The target was a HotDog ACOT-type domain-containing protein: MAKSPHDHSELPDPADLGILTTAMPADTNPSGDIFGGWLMSQMDLAAGNIAARVSKGRVATIAVDGMVFLTPVQVGDEVTVYAKLVSVGRTSMKMKVDAYRRPREGEEKTRVTEGIFTFVAIDDMGRPRPVQG

The starting nanobody, numbered sequentially along its chain, was: EVQLVESGGGVVQPGGSLRLSCAASGFFISFRAMSWVRQAPGKGPEWVSSILVFKGDPMYADSVKGRFTISRDNSKNTLYLQMNSLRPEDTALYYCAKDLVDEDAGDRSSQGTLVTVSS

Here is the predicted structure of the unmutated complex.
């Protein structure tokens, strides 16, 4: 079975998929380009949803490290965001987050961003609580 | 090198207002949860307020909720605490800290700024 040089068939585990969405015109800056901030918000949502499931409760983002923007996202691109738990402290969780784009009319998925997001488990009053593993 | 420099403290009458500033260098406050902590004479550190990286309401200790407002200006890399309706029990040394999960009692790396509320 032959693979193209741009084949990313070794995508992260499908179980780590947190967001699948389409970049829309409403997500652009005044120049018509997809905001990096929008992409970061999708990464935060994807990782946060998984962190909430892991800790069985509310979470908050306390840090973003190692953020790299590799390839721009275009309006109409399918954006898939994967988040994988890489370490757990007493109240915190570090998530490796990777985002990919695929042109709507094409098959090729390309990594567009990666970073490490740190979440803290919080109670109903917003105070840190232990991650229940 | 990480540095946090607080300012804006002073002496004020009960019911008065002050705005504290925390100028940060060595890191971007936009990528970290930031907190205000205070320490009254003879007491341990008390968490006051935190602001998160992305969405979510700022958080406040019950003792200051409704009177204090935390904010930041990412372009100046500066954290603020607007303190209204000040009370004598708000008298303390105030300092800022990065990262929400660590309410450090003895890990202060800055001088802080003194707030005195007296009639």
């Amino acid at each position: 079975m032959a693979k193209s040089p741009h084949d990313h068939s070794e995508l992260p585990d499908p179980a780590d998929l947190g967001i699948l969405t389409t970049a829309m015109p409403a997500d652009t800056n005044p120049s018509g380009d997809i905001f990096g901030g929008w992409l970061m918000s999708q990464m935060d949502l994807a990782a946060g949803n998984i962190a909430a499931r892991v800790s069985k409760g509310r979470v908050a983002t306390i840090a973003v490290d190692g953020m790299v923007f590799l390839t721009p996202v275009q309006v109409g691109d399918e954006v898939t965001v994967y988040a994988k738990l890489v370490s757990v402290g007493r109240t915190s969780m570090k998530m490796k987050v990777d985002a990919y784009r695929r042109p709507r009319e094409g098959e090729e998925k390309t990594r567009v961003t990666e970073g490490i997001f740190t979440f803290v488990a919080i109670d109903d009053m917003g105070r840190p609580r232990p991650v229940q593993g | 090198e990480v540095q946090l420099v607080e300012s804006g403290g002073g002496v004020v009458q009960p019911g008065g207002s002050l705005r504290l500033s925390c100028a940060a260098s060595g890191f971007f406050i936009s990528f970290r949860a930031m907190s205000w902590v205070r320490q009254a004479p003879g007491k341990g550190p008390e968490w006051v307020s935190s602001i998160l990286v992305f969405k979510g309401d700022p958080m406040y200790a019950d003792s200051v909720k409704g009177r204090f407002t935390i904010s930041r200006d990412n372009s100046k890399n500066t954290l603020y605490l607007q303190m209204n309706s000040l009370r004598p029990e708000d008298t303390a040394l105030y300092y800022c800290a990065k990262d929400l999960v660590d309410e450090d009692a003895g890990d202060r790396s800055s001088q802080g700024t003194l707030v005195t509320v007296s009639s």

All structures and outcomes below were computed predictions, and none was confirmed by experiment.

The first mutant carried the binder edit F54N. The starting design had no reliable placement on the target, so F54 had no assignable contacts. Computed binding went down. The mutant could not be placed either, leaving the drop unexplained.

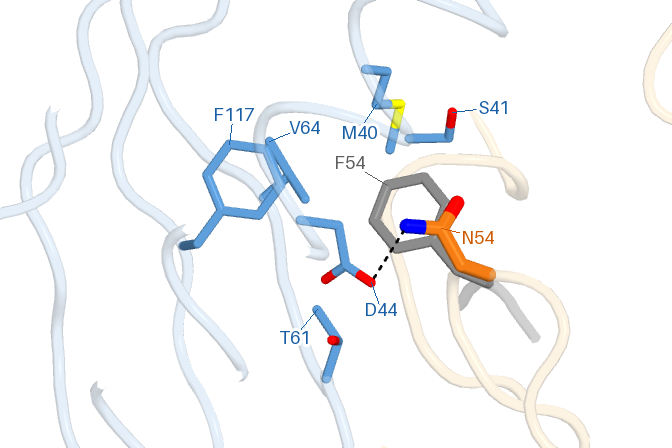
F54N is shown near target M40, D44, V64 and F117, with the old side chain gray, the new one orange and target residues blue. Only one of the repeated predictions is pictured each time, with dashes for its possible hydrogen bonds; only those that persist from model to model count as bonds in the text.

A33V enlarged a binder alanine whose partners were likewise unknown. It scored below the starting design, which remained the running best. No dependable structure emerged to show why.

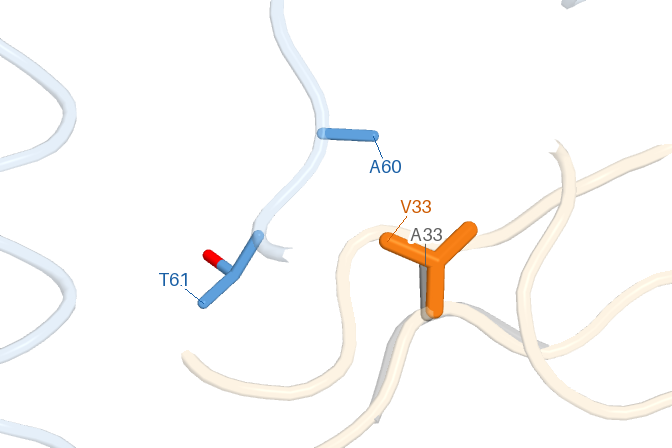
A33V is shown beside target A60 and T61, with the old binder laid onto the new pose.

F54Q returned to the unplaced phenylalanine and was predicted to diminish binding. Contacts stayed uncertain, but losses with two different amides suggested a preference for a hydrophobic side chain here.

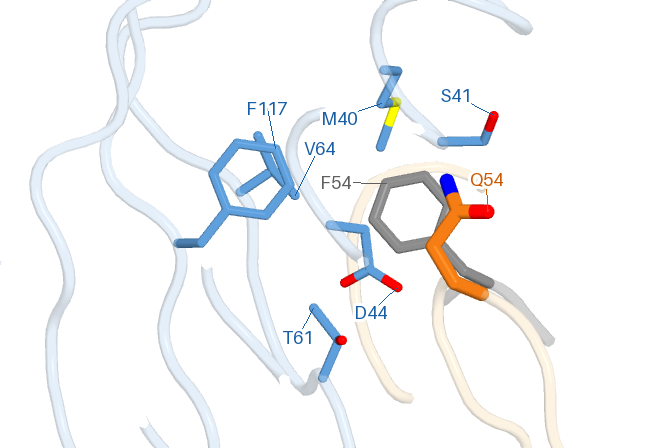
F54Q is shown among target M40, D44, T61 and F117.

F31Y, R32K and K55I changed three more binder residues without known partners. Together they scored below the running best. The binding mode was unresolved, and no single edit could be blamed.

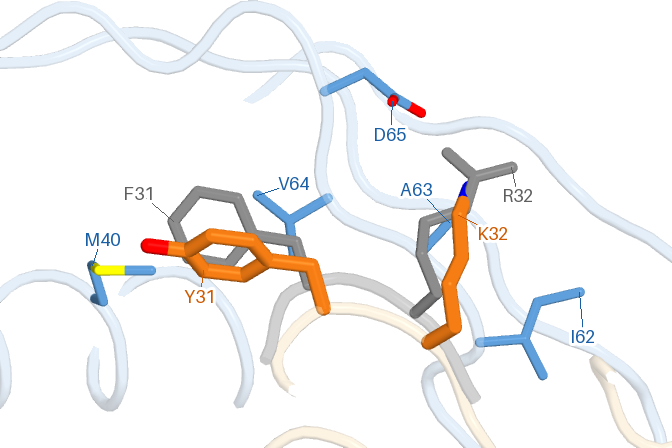
F31Y and R32K are shown with target M40 and I62 to D65.

F31L, M59W and E103D were also made on the unplaced starting design. Computed binding went up, and this mutant became the running best. An interface was now defined: binder L31 rested against target V64 and shared a backbone hydrogen bond with it, while binder W59 touched target A60, I122 and G126. Binder D103 had no consistent partner. The broad tryptophan ring and the leucine may have supplied nonpolar anchors, though neither was tested alone.

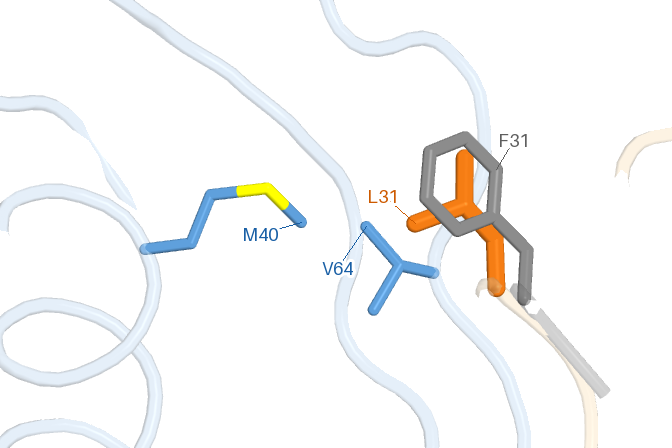
F31L is shown next to target M40 and V64.

L52D replaced a binder leucine that lay against target A60. The edit was predicted to diminish binding, and the placement became uncertain. A carboxylate is costly to strip of water and probably gained nothing in return from the alanine.

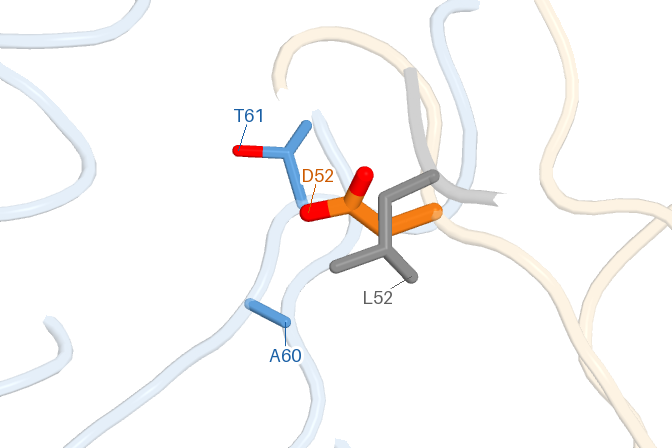
L52D is shown beside target A60 and T61.

The next mutant combined R32K, A33H and V53I. Binder R32 had formed a salt bridge with target D65, A33 had shared packing and a backbone hydrogen bond with target I62, and V53 had touched target T61 and I62. It scored below the running best and lacked a settled pose. Extra bulk at 33 or 53 may have crowded the target strand.

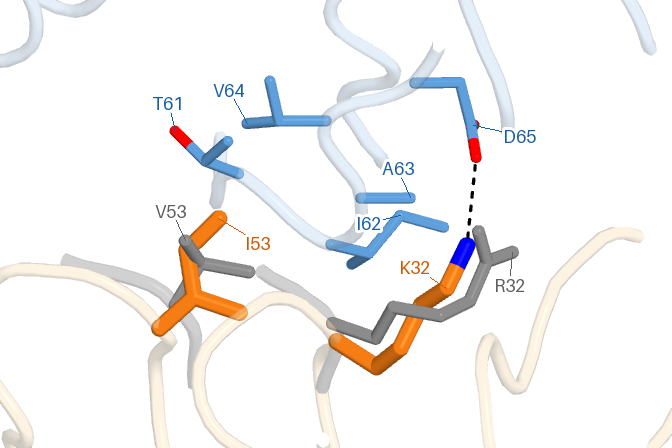
V53I and R32K are shown along target T61 to D65.

F54K removed a binder ring that had nestled among target M40, D44, T61, V64 and F117. Computed binding went down, and no new contacts could be trusted. Although lysine might have paired with D44, this largely nonpolar patch seemed to favor a hydrophobic residue, in keeping with the earlier amide results.

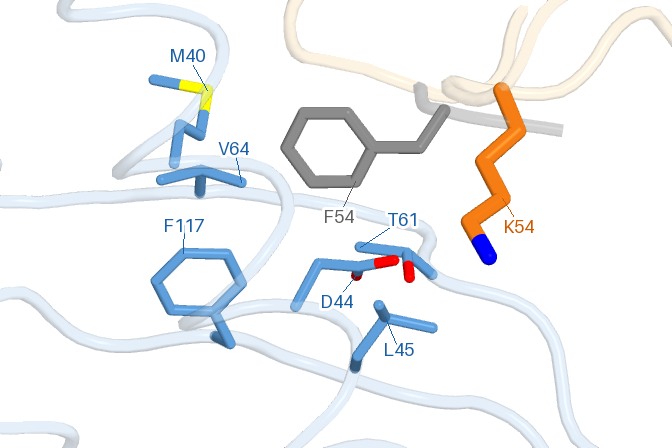
F54K is shown among target M40, D44, V64 and F117.

L31I, V53E, F54Y and K55H came together. Binder L31 and V53 had lined the target strand at T61, I62 and V64, F54 had occupied the patch around target M40, and K55 had lacked a stable partner. The mutant scored far below the running best, with no clear placement. Burying a charge at 53 was one plausible cause among several.

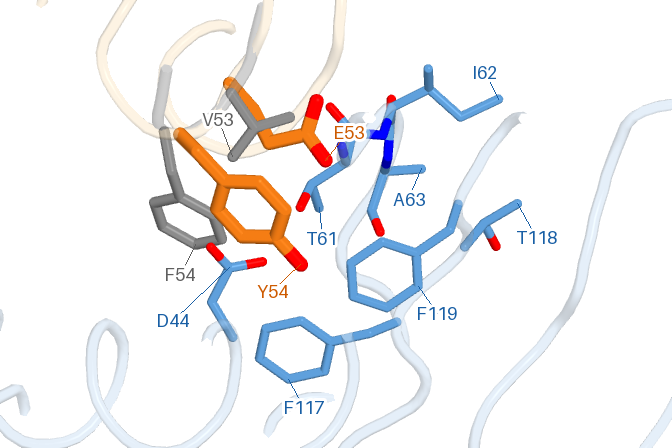
F54Y and V53E are overlaid on the earlier design's pose near target D44, T61, I62 and F117.

L31V, R32Y and F54H altered the binder residues that met target V64, D65 and the M40 patch, respectively. Computed binding went down sharply, and the complex was poorly defined. Removing the salt bridge and making position 54 more polar could both have contributed.

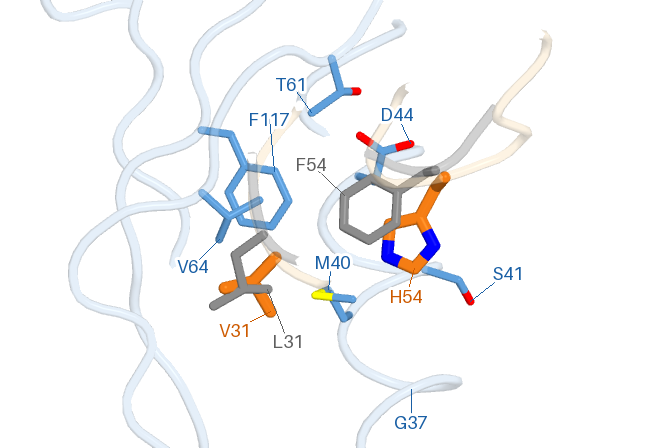
F54H and L31V are shown with target M40, D44, V64 and F117.

Another mutant joined L52F, F54L, D102P and D104E. Binder L52 had touched target A60, F54 the M40 patch and D102 target P128, while D104 had no regular partner. It scored above the running best and replaced it. Binder F52 reached target I62 as well as A60, L54 kept target M40 and D44, P102 met target G126, and E104 stayed free. Elsewhere, binder K55 gained a salt bridge to target D44, and V101 and D103 settled against target P128 and R127, respectively. Wider coverage of the strand and loop may have helped, but the credit could not be divided among the edits.

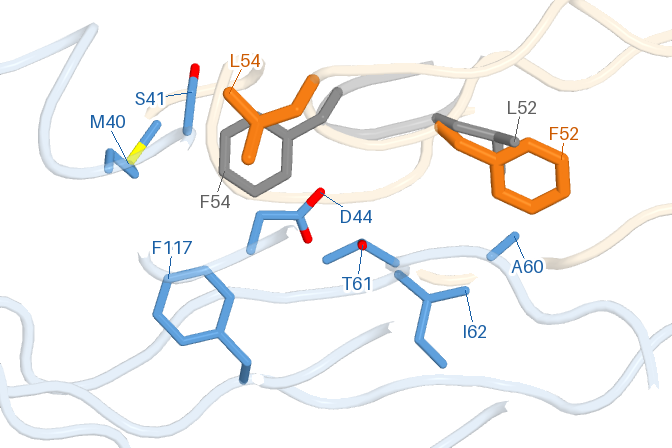
F54L and L52F are shown with target M40, D44, A60 and I62.

D103I replaced a binder aspartate that lay against target R127 and formed a salt bridge with it. This lone edit was predicted to diminish binding greatly, and it left no reliable pose. Isoleucine cannot pair with arginine's positive charge, so the salt bridge was probably an important anchor.

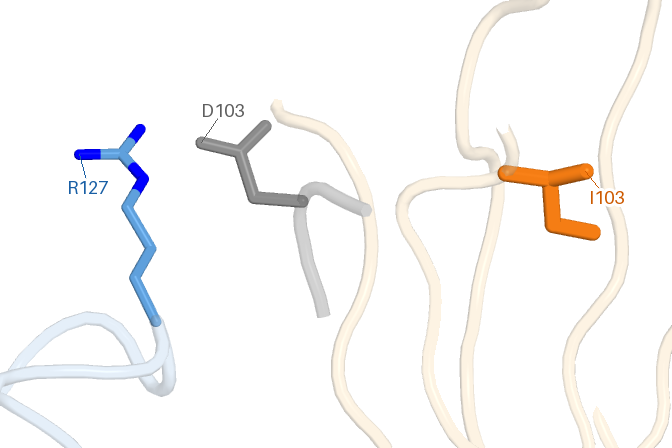
D103I is overlaid on the earlier design's pose beside target R127.

R32Y, L54N, V101F and D103W changed the binder's salt-bridge partners for target D65 and R127, along with residues touching target M40, D44 and P128. The mutant scored far below the running best and could not be positioned with confidence. Losing both charge pairs was a likely cause, possibly compounded by polarity at 54.

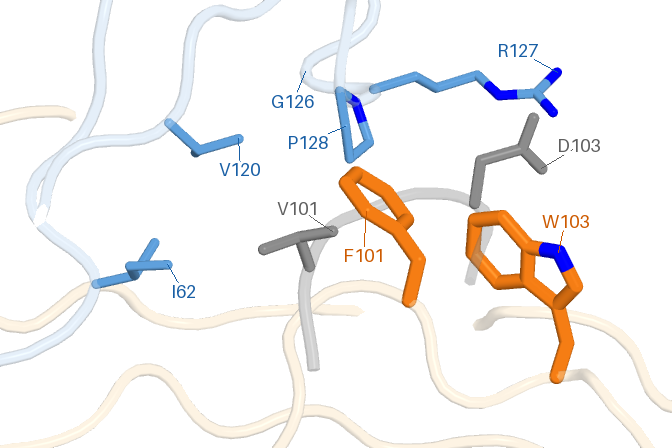
V101F and D103W are shown near target I62, V120, R127 and P128.

V53Q, K55H and D103R followed. Binder V53 had touched target T61 and I62, with a backbone hydrogen bond to T61, while K55 and D103 had paired with target D44 and R127. Computed binding went down steeply, leaving the contacts uncertain. An arginine facing R127 may have been repelled, although its effect was not isolated.

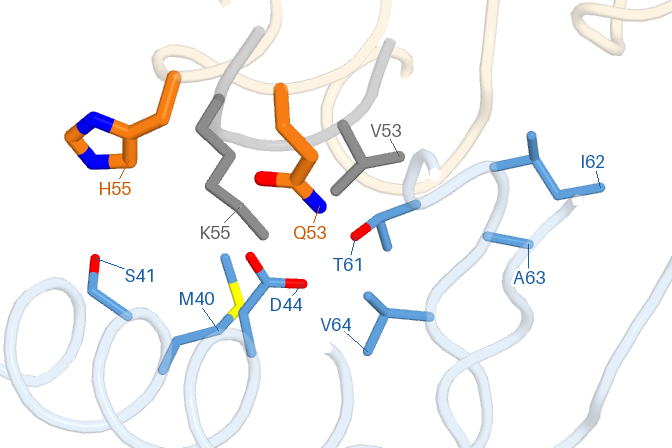
V53Q and K55H are overlaid on the earlier design's pose near target D44, T61 and I62.

L31Y, L54E and P102A replaced binder leucines that shared target M40 and a proline that touched target G126. They were predicted to diminish binding substantially, and no clear binding mode remained. Glutamate near target D44 would have brought like charges together, which may account for part of the loss.

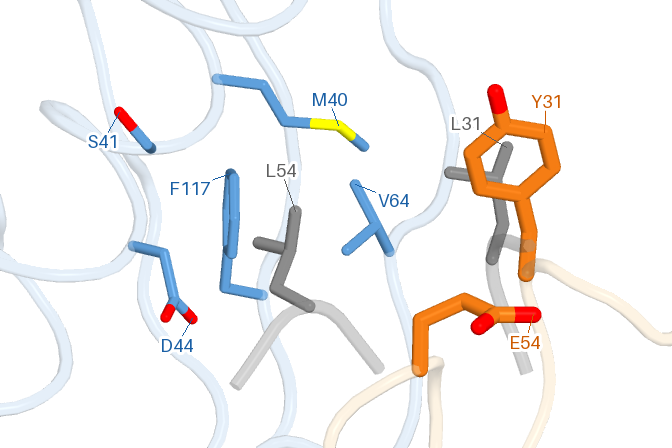
L31Y and L54E are shown among target M40, D44, V64 and F117.

V53A trimmed the binder valine that rested on target T61 and I62. Computed binding went up markedly, making this mutant the running best. Alanine kept both contacts and the backbone hydrogen bond to T61. Binder F52 now reached target V120 and L54 reached target V64 and F117, although K55 lost its salt bridge to target D44. The smaller side chain apparently let its hydrophobic neighbors sit closer to the target.

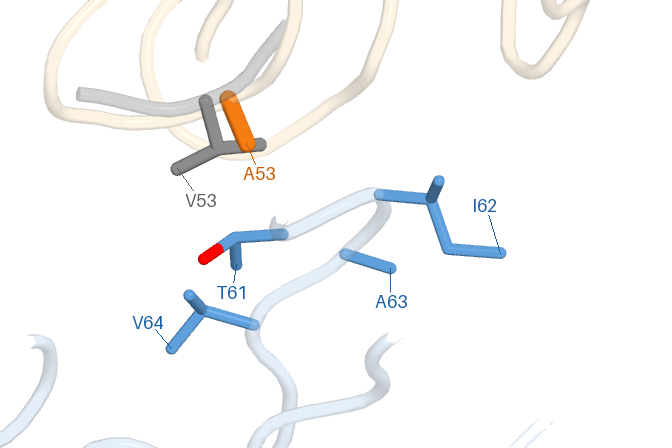
V53A is shown along target T61 to V64.

R32H, P58T and G106P were applied next. Binder R32 had touched target A63 and paired with D65, whereas P58 and G106 had no lasting contacts. The mutant scored below the running best. H32 only grazed target I62 to D65, and T58 and P106 stayed unengaged. Target I62 gained contact with binder V101 but lost it with A53. The missing salt bridge offered the simplest explanation, though the other edits could have altered the backbone.

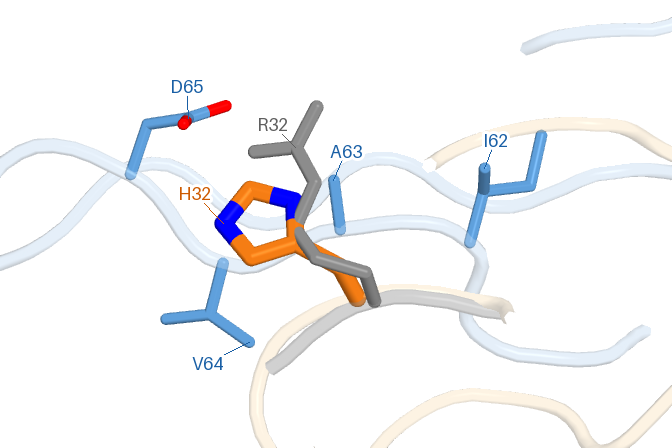
R32H is shown beside target I62 to D65.

R32Y, F52L and W59M were combined. Binder R32 had engaged target A63 and D65, F52 had covered target A60, I62 and V120, and W59 had spanned target R58 and D124 to G126. Computed binding went down by a wide margin. Y32 kept A63 but offered D65 only a hydrogen bond, L52 retained just A60, and M59 just G126. Binder L100 gained target I62, while P102 and D103 lost their packing against the target loop. Reduced aromatic coverage and the lost charge probably acted together.

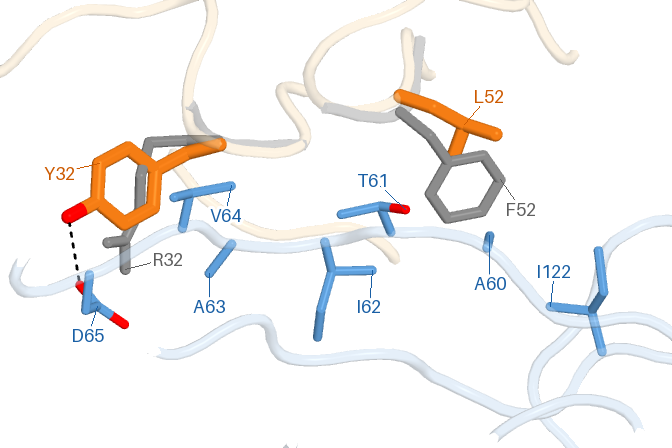
F52L and R32Y are shown along target A60 to D65.

The best design overall was the V53A mutant, which also carried F31L, L52F, F54L, M59W, D102P, E103D and D104E. It scored far above the start and had a confidently predicted interface.

Its sequence was: EVQLVESGGGVVQPGGSLRLSCAASGFFISLRAMSWVRQAPGKGPEWVSSIFALKGDPWYADSVKGRFTISRDNSKNTLYLQMNSLRPEDTALYYCAKDLVPDEAGDRSSQGTLVTVSS

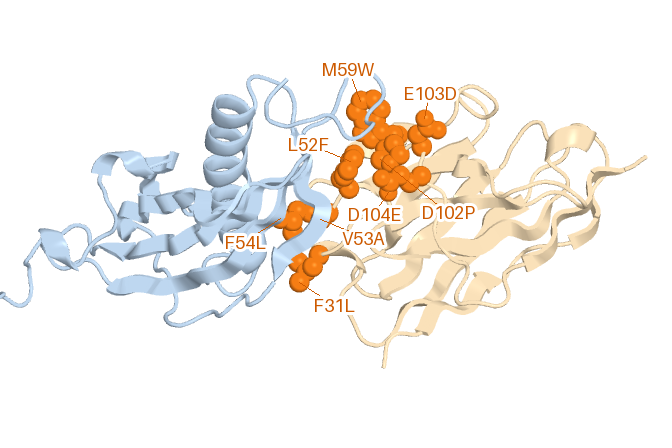
The final complex is shown with the target pale blue, the binder pale orange and side chains that differ from the start as orange spheres.

The predictions favored a binder that gripped the target strand through backbone hydrogen bonds, from L31, A33 and A53 to target V64, I62 and T61. Small side chains suited 33 and especially 53. Around them, the preferred residues were hydrophobic: leucines at 31 and 54 against target M40 and V64, phenylalanine at 52 over target A60, I62 and V120, and tryptophan at 59 against the target loop, which V101 and P102 also touched. Several of these arrived in groups, so their individual value remained uncertain. Two charge pairs completed the interface, binder R32 with target D65 and binder D103 with target R127, with only the latter tested alone. The predictions argued against polar or charged residues at 54, an acid at 52, added bulk at 33 or 53, and giving up either charge pair.